Antibody edits against a DUF6504 domain-containing protein

The starting design is an antibody Fv modelled against a DUF6504 domain-containing protein from Bacillota, possibly one domain of it. Every structure and outcome here is computed, not measured.

Target: MNKSDKLKVQCREFDQPVFIEIKERVIKVEEILESWHDTGCWWEGESEKVFYRLYCQDGGIREIFQDLSSGQWFLYRIYD

Starting design: VH: EVQLVESGGGLVQPGGSLRLSCAASGFTFDDYSMSWVRQAPGKGLEWVSVIFDDGDINYADSVKGRFTISRHNSKNTLYLQMNSLRAEDTAVYYCARTQAIRFVWGQGTTVTVSS VL: DIVMTQSPSFLSASVGDRVTITCRASQGDIGYNLAWYQQKPGKAPKLLIYAAEILESGVPSRFSGSGSGTEFTLTISSLQPEDFATYYCQQYDDDGRFTFGQGTKLEIK

Modelled complex:
């Protein structure tokens, strides 16, 4: 479990992300490229997650997820 | 409920020193950046300093070299050490929990620098 | 440092009016890194809008924010008696500094 990648995310309608906070700056999500659910290792107590691949205002593509049990968001992957 | 309570303000002569404290509660103190913002009588808001959750620090140019921000995470307390005080430092000083551009404010403590 | 300039600095309006306050960054594109605050005399500022356009929880829907980059607008769609106050914009730049606009005092006329 990688807790160092915690992320703050602002959502709108249908709990879809619209802003992410990177290094205390807000960055607008221009487009959600893909989203999917992953149950993880539920037999080891890992909770269900919802993943999003985002195209952001700075041209960056990032993958983030929300742990559905805690509601906490995490940065998963950055594409260059 | 988030609460921020400033203390340590008072009257001080030019060239003097004063230490402000801000007691925080209602949130996980270590997870947030903290700022001081001041407002001179009848004037607008002026950001003074920030200490980030990772320990990085920044100051407004007007206070660099004279003011020192610090925090004690186990005591949930933010500090501002103010040295070499000048009349233009007279203001209400607000403690603020800082999350990017989203500030949550205390009620302020008054510092008066006067002969 | 980025200077945030508000316009107008002073505004007189009547209950029910639509009020628009603007804020302009002196240099550089600040994206959506702007917030709006309301301050009444003797009180701490209160957050209204963050990320340029997101309404803070508990703030009346008559408040709205728009803009990005260098120019931003706070709008009050139908002014209420409790809205007479001073309004500030605030930005956060890449150098880890926060800058407030000079303020807009909104008074009853």
């Amino acid at each position: 479990m990688n807790k160092s990648d915690k992320l703050k995310v602002q959502c709108r309608e249908f709990d879809q992300p619209v802003f992410i906070e990177i290094k205390e700056r807000v960055i607008k999500v221009e487009e959600i490229l893909e989203s999917w659910h992953d149950t993880g290792c539920w037999w080891e107590g890992e909770s269900e997650k919802v993943f999003y691949r985002l195209y952001c205002q700075d041209g960056g593509i990032r993958e983030i997820f929300q742990d559905l049990s805690s509601g906490q968001w995490f940065l998963y992957r950055i594409y260059d | 409920e988030v609460q921020l309570v400033e203390s340590g303000g008072g009257l001080v002569q030019p060239g003097g020193s004063l230490r402000l404290s801000c007691a925080a509660s209602g949130f996980t103190f270590d997870d947030y950046s903290m700022s001081w913002v001041r407002q001179a009588p009848g004037k607008g808001l002026e950001w003074v300093s920030v200490i980030f959750d990772d320990g990085d620090i920044n100051y407004a140019d007007s206070v660099k070299g004279r003011f020192t921000i610090s925090r004690h995470n186990s005591k949930n307390t933010l500090y501002l050490q103010m040295n070499s005080l000048r009349a233009e430092d007279t203001a209400v000083y607000y403690c603020a929990r800082t999350q990017a551009i989203r500030f949550v404010w205390g009620q302020g403590t008054t510092v008066t620098v006067s002969s | 440092d980025i200077v945030m300039t508000q316009s107008p600095s002073f505004l007189s309006a009547s209950v029910g009016d639509r009020v628009t306050i603007t804020c302009r960054a002196s240099q550089g594109d600040i994206g959506y890194n702007l917030a709006w605050y309301q301050q009444k005399p003797g009180k701490a500022p209160k957050l209204l809008i963050y990320a340029a356009e997101i309404l803070e929880s508990g703030v009346p829907s008559r408040f709205s924010g728009s803009g990005s980059g260098t120019e931003f607008t706070l709008t009050i769609s139908s002014l209420q008696p409790e809205d007479f106050a001073t309004y500030y914009c605030q930005q956060y730049d890449d150098d880890g500094r926060f800058t407030f606009g000079q303020g807009t005092k909104l008074e009853i006329k």

Numbering is sequential along each chain. Antibody residues are marked heavy or light, and all others are the target's.

Heavy S33, F52 and A100 surround target E24, while heavy Q99 reaches K8 and E21. Light Y32, A51, E53 and I54 gather around target F19, and light E53 and D94 form salt bridges with target K28 and R25, respectively. This design is the current lead until a variant improves on it.

1. Light Y32R replaces a CDR-L1 tyrosine that rests against target F19, K28 and Q57. The variant is expected to be a much weaker binder and is dropped. It has no reliable placement on the target. Arginine probably suffers from losing the ring and bringing a positive charge near K28.

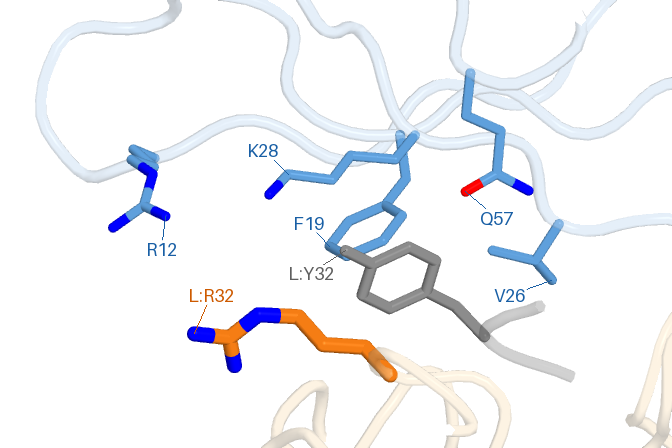
Light Y32R, with the old side chain gray, the new one orange, and target residues including F19, K28 and Q57 blue. Throughout, dashed lines are the polar contacts of just the one model drawn; the discussion ignores those that don't recur across predictions.

2. Light Y50F + Y92V + D94E changes a framework tyrosine that hydrogen-bonds to target Q10, a CDR-L3 tyrosine lying against E24 and R25, and the aspartate paired with R25. The predicted effect is positive, making this the current lead. Light F50 still touches Q10, light V92 keeps its packing and adds a backbone hydrogen bond to R25, and light E94 only grazes R25. Heavy Y32, I101 and R102 gain polar contacts with target K8, E24 and E21, respectively. The Fv may settle differently, though no single edit can be credited.

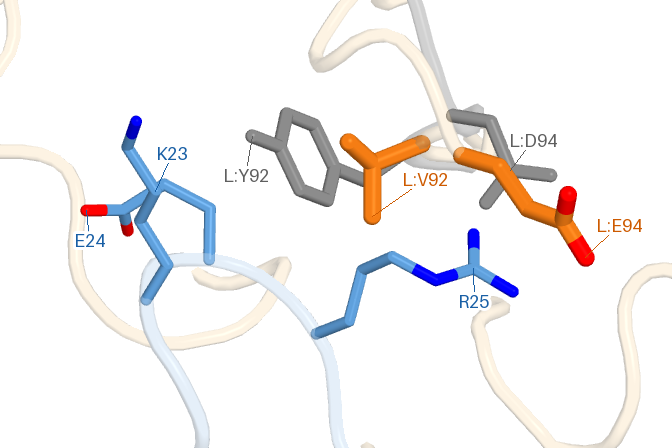
Light Y92V + D94E beside target K23, E24 and R25.

3. Heavy Y32F + light Y32G alters two tyrosines, the first hydrogen-bonded to target K8 and the second covering F19, K28 and Q57. The pair is predicted to destabilize the complex greatly, so variant 2 stays. No dependable pose emerges. Given variant 1, loss of the light-chain ring is the likelier cause.

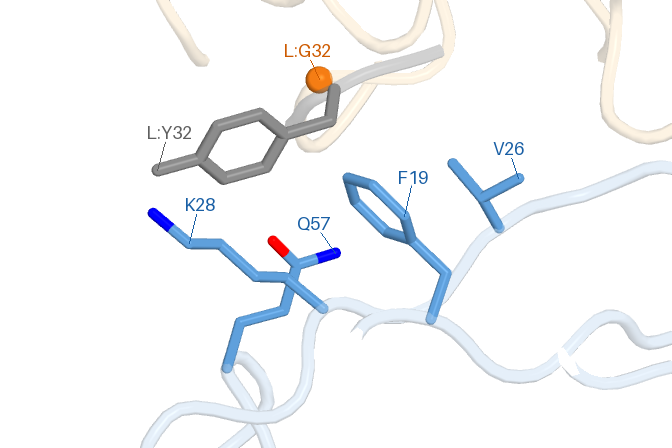
Light Y32G with target F19, V26, K28 and Q57.

4. Heavy T98R lengthens a CDR-H3 residue that touches target E24. This is expected to be a weaker binder and is set aside. The arginine forms a salt bridge with E24, but heavy Y32 and I101 lose their hydrogen bonds to target K8 and E24. Accommodating the long, charged side chain may disturb its neighbours.

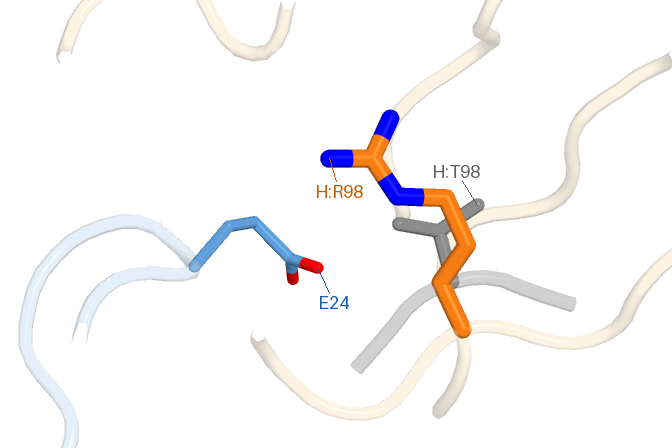
Heavy T98R next to target E24.

5. Heavy Q99E + A100L edits two CDR-H3 residues whose backbones hydrogen-bond to target E24. The glutamine also bonds to E21, which the alanine touches. The combination is predicted to stabilize the complex and becomes the current lead. Heavy L100 nestles among target K8, V9, Q10 and V26, with a backbone hydrogen bond to E21. Heavy E99 lies against K8, and heavy D31 gains a salt bridge with K6. Covering the nonpolar parts of these strand residues plausibly helps, although the two edits are not separated here.

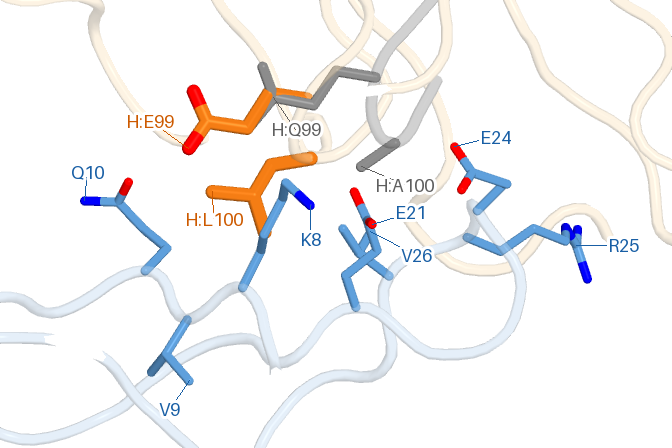
Heavy Q99E + A100L among target K8, V9, Q10, E21 and V26.

6. Heavy I101F puts a ring where isoleucine meets target R25 and V26. The predicted effect is strongly negative, and variant 5 stands. Phenylalanine retains only V26, while heavy L100 loses Q10 and heavy D31 loses K6. The ring is probably too bulky for the loop to stay seated as before.

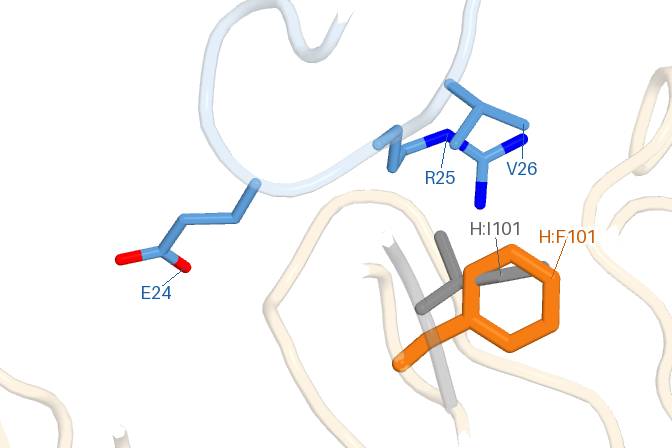
Heavy I101F facing target E24, R25 and V26.

7. Heavy D30S + heavy L100A + light V92K trims the leucine lying on target K8, V9, Q10 and V26, and changes residues whose backbones bond to K3 and R25. A much weaker binder is expected, so none of it is kept. Heavy S30 has no stable contact, heavy A100 merely brushes the target, and light K92 engages E24. Lost leucine packing is a likely cost, and lysine may also be unwelcome near target R25.

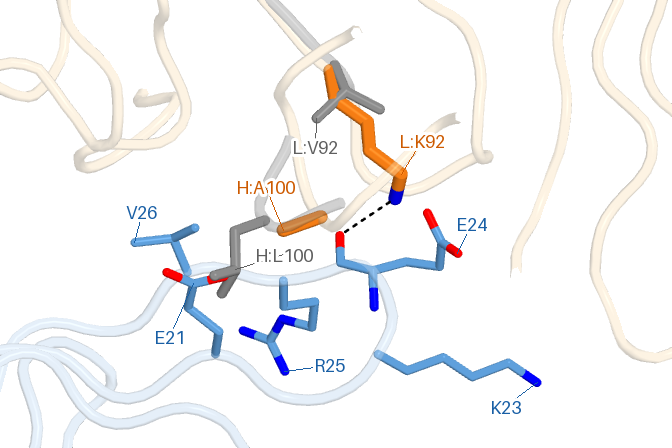
Heavy L100A + light V92K near target E21, E24, R25 and V26.

8. Heavy D53T + heavy L100A + light V92E removes a negative charge near target E24, shortens the same leucine and replaces the valine whose backbone bonds to R25. These edits are predicted to destabilize the complex and are discarded. Heavy T53 hardly reaches E24, and light E92 preserves the backbone bond. Heavy A100 sits against target E21, E24 and R25, away from the leucine's patch, which may outweigh any relief of charge repulsion.

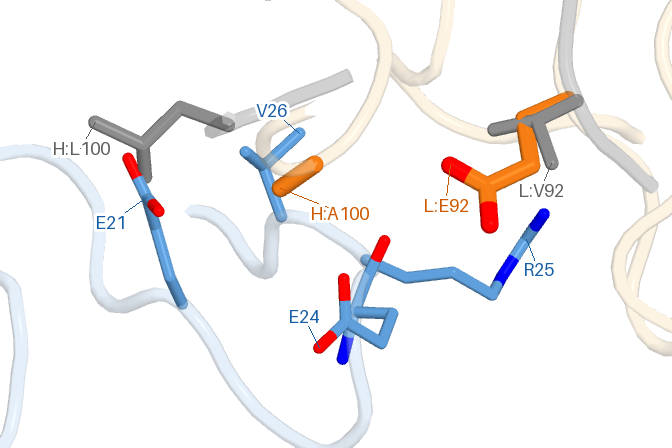
Heavy L100A + light V92E with target E21, E24, R25 and V26.

9. Heavy D30S + L100A + I101V changes the residue bonded to target K3 and shrinks the two aliphatic side chains that share V26. The predicted effect is negative, leaving the current lead unchanged. Heavy V101 still contacts R25 and V26 and adds a backbone hydrogen bond with E24. Heavy A100 again leaves K8, V9 and Q10, making it the more plausible cause.

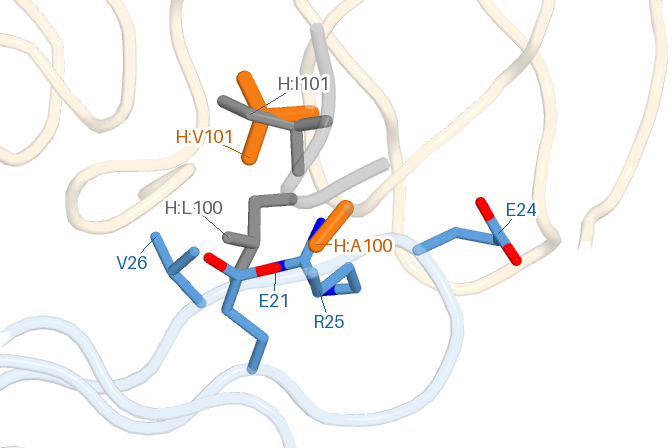
Heavy L100A + I101V beside target E21, E24, R25 and V26.

10. Heavy F52W + L100F enlarges both the CDR-H2 ring against target E24 and the leucine on the strands. The variant is expected to be a weaker binder and is not carried forward. Heavy W52 stays on E24, and heavy F100 extends its contacts to F19, I20 and E21. However, heavy D31 and S33 lose hydrogen bonds to target K8 and E24, suggesting that the extra bulk displaces CDR-H1.

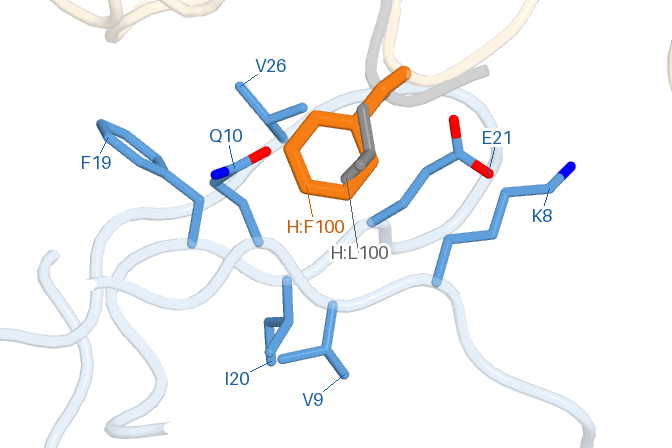
Heavy L100F amid target K8, V9, Q10, F19, I20, E21 and V26.

11. Heavy D53Y + heavy L100W + light Y32S replaces the aspartate near target E24, the leucine over V9 and V26, and the tyrosine on F19. Severe destabilization of the complex is predicted, and variant 5 remains. The pose is too uncertain for contacts to be read. Losing the light-chain ring could explain this, as could crowding by the new aromatics.

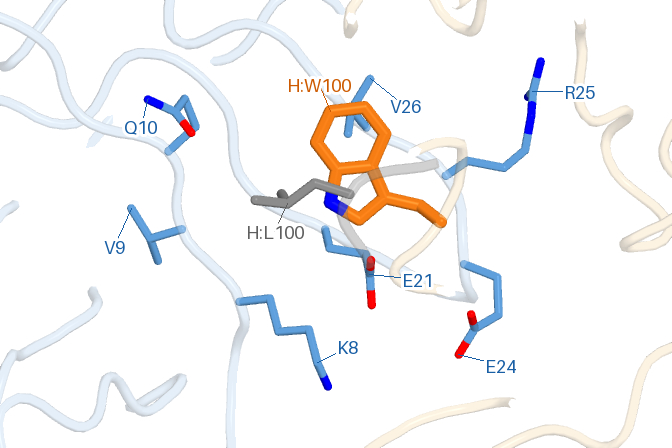
Heavy L100W with target K8, V9, Q10, E21 and V26.

12. Heavy L100A + light V92S + light E94D shortens the leucine on the strands and edits two residues at target R25, one backbone-bonded and one scarcely in contact. The predicted effect is strongly negative, so the edits are dropped. Light S92 hydrogen-bonds to E24 and R25, light D94 touches R25, and heavy A100 lies against E21 and E24. Heavy D31 loses its links to K6 and K8. The new polar contacts apparently cannot make up for these links and the leucine's packing.

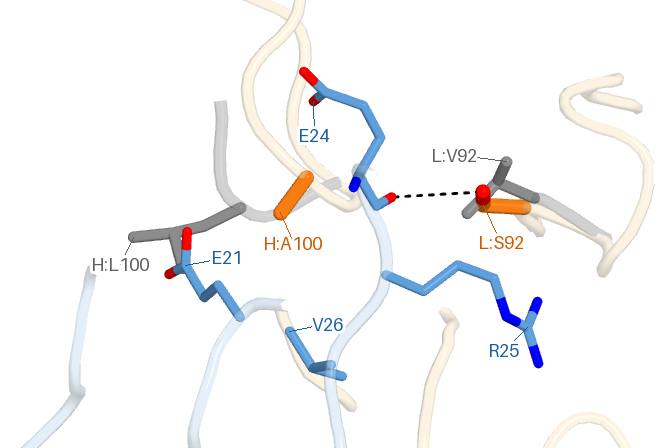
Heavy L100A + light V92S near target E21, E24, R25 and V26.

13. Heavy L100Q + heavy I101Q + light E53D makes both aliphatic residues on target V26 polar, and shortens a CDR-L2 glutamate that touches F19 and pairs with R12 and K28. Expected to be a far weaker binder, this variant is passed over. It cannot be placed with confidence. Burying amides is probably costly, and aspartate may fall short of the salt bridges.

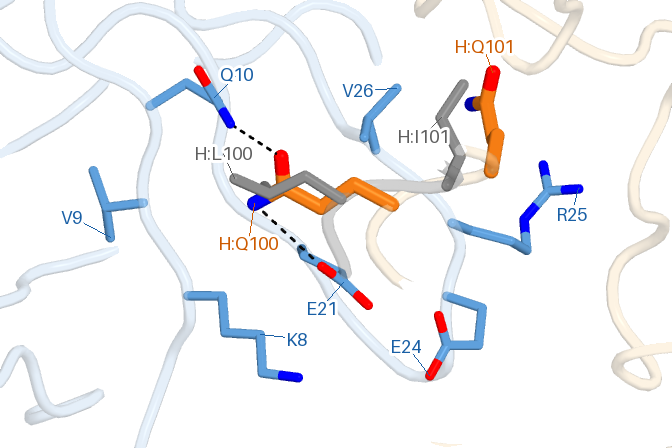
Heavy L100Q + I101Q facing target K8, V9, Q10, R25 and V26.

14. Heavy S33R + light I30V + light G31D alters a serine hydrogen-bonded to target E24, an isoleucine backbone-bonded to R25 and a glycine that skims Q57. The set is predicted to destabilize the complex greatly and is rejected. With no trustworthy pose, contacts cannot explain why, though two small residues give way to larger, charged ones that may not fit.

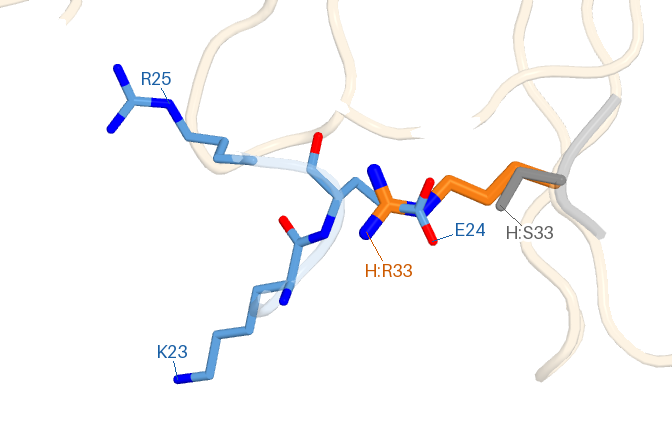
Heavy S33R beside target K23, E24 and R25.

15. Heavy L100I swaps the leucine on target K8, V9, Q10 and V26 for its isomer. The predicted effect is large and negative, so leucine stays. Isoleucine touches K8, E21 and V26 but misses V9 and Q10, and heavy I101 loses V26. New salt bridges from heavy D54 and D56 to target K23 do not compensate. Branching closer to the backbone seems to spoil the fit.

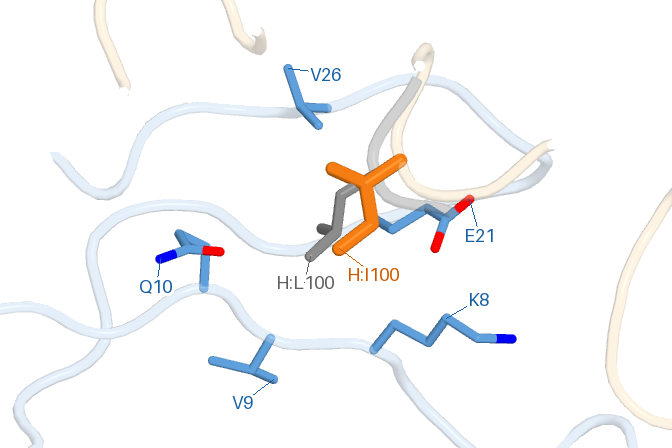
Heavy L100I among target K8, V9, Q10, E21 and V26.

16. Heavy T98I replaces a threonine that now only grazes target E24. This variant is expected to be a stronger binder and becomes the current lead. Isoleucine makes no persistent target contact, while heavy D53 gains a salt bridge with K8. The benefit may be indirect, perhaps through the shape of CDR-H3, but the contacts do not establish that.

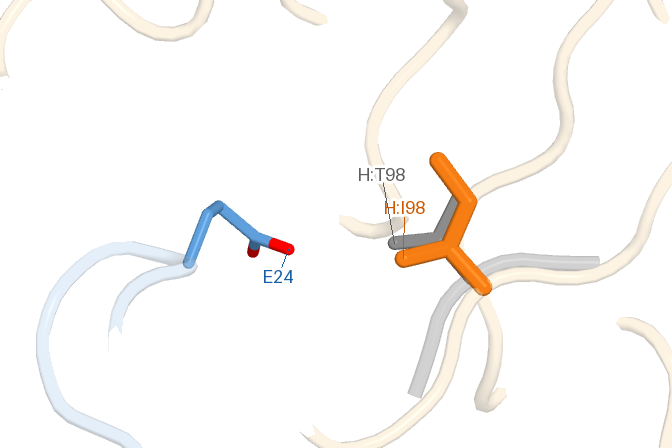
Heavy T98I with target E24.

The best design overall is variant 16, carrying heavy T98I + Q99E + A100L and light Y50F + Y92V + D94E. It is expected to be a much stronger binder than the start, and its interface is predicted with confidence.

Final design: VH: EVQLVESGGGLVQPGGSLRLSCAASGFTFDDYSMSWVRQAPGKGLEWVSVIFDDGDINYADSVKGRFTISRHNSKNTLYLQMNSLRAEDTAVYYCARIELIRFVWGQGTTVTVSS VL: DIVMTQSPSFLSASVGDRVTITCRASQGDIGYNLAWYQQKPGKAPKLLIFAAEILESGVPSRFSGSGSGTEFTLTISSLQPEDFATYYCQQVDEDGRFTFGQGTKLEIK

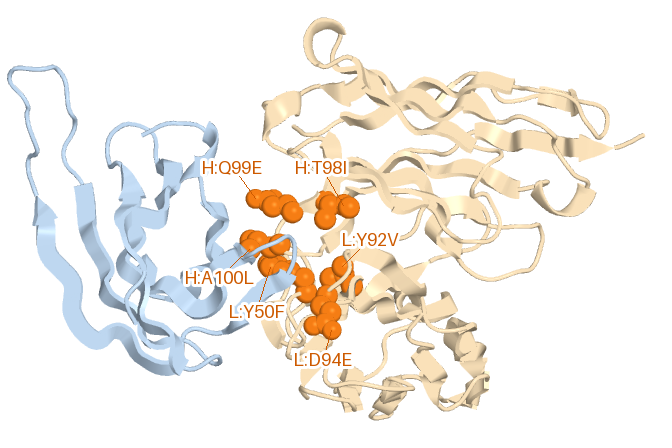
The whole final complex, with the target pale blue, the binder pale orange and side chains that differ from the start as orange spheres.

The predictions favor two areas of well-fitted packing. One is CDR-H3, with leucine at heavy 100 spanning target K8, V9, Q10, E21 and V26, and an aliphatic residue such as isoleucine at heavy 101 against R25 and V26. The other surrounds target F19, where light Y32 is joined by light A51, E53 and I54. Every variant lacking that tyrosine fares far worse, although only one changes it alone.

Around these areas, the favored design pairs acids with target lysines: heavy D31 with K6, heavy D53 with K8 and light E53 with K28. It keeps the small heavy S33 hydrogen-bonded to E24, and isoleucine at heavy 98 is preferred over threonine or arginine. Heavy E99 and light F50, V92 and E94 are supported only as parts of combinations.

The predictions argue against isoleucine at heavy 100 and phenylalanine at heavy 101. Combinations that make heavy 100 small, polar or aromatic also lose. Extra salt bridges or broader contact appear to be a poor trade when they disturb the existing packing and hydrogen bonds.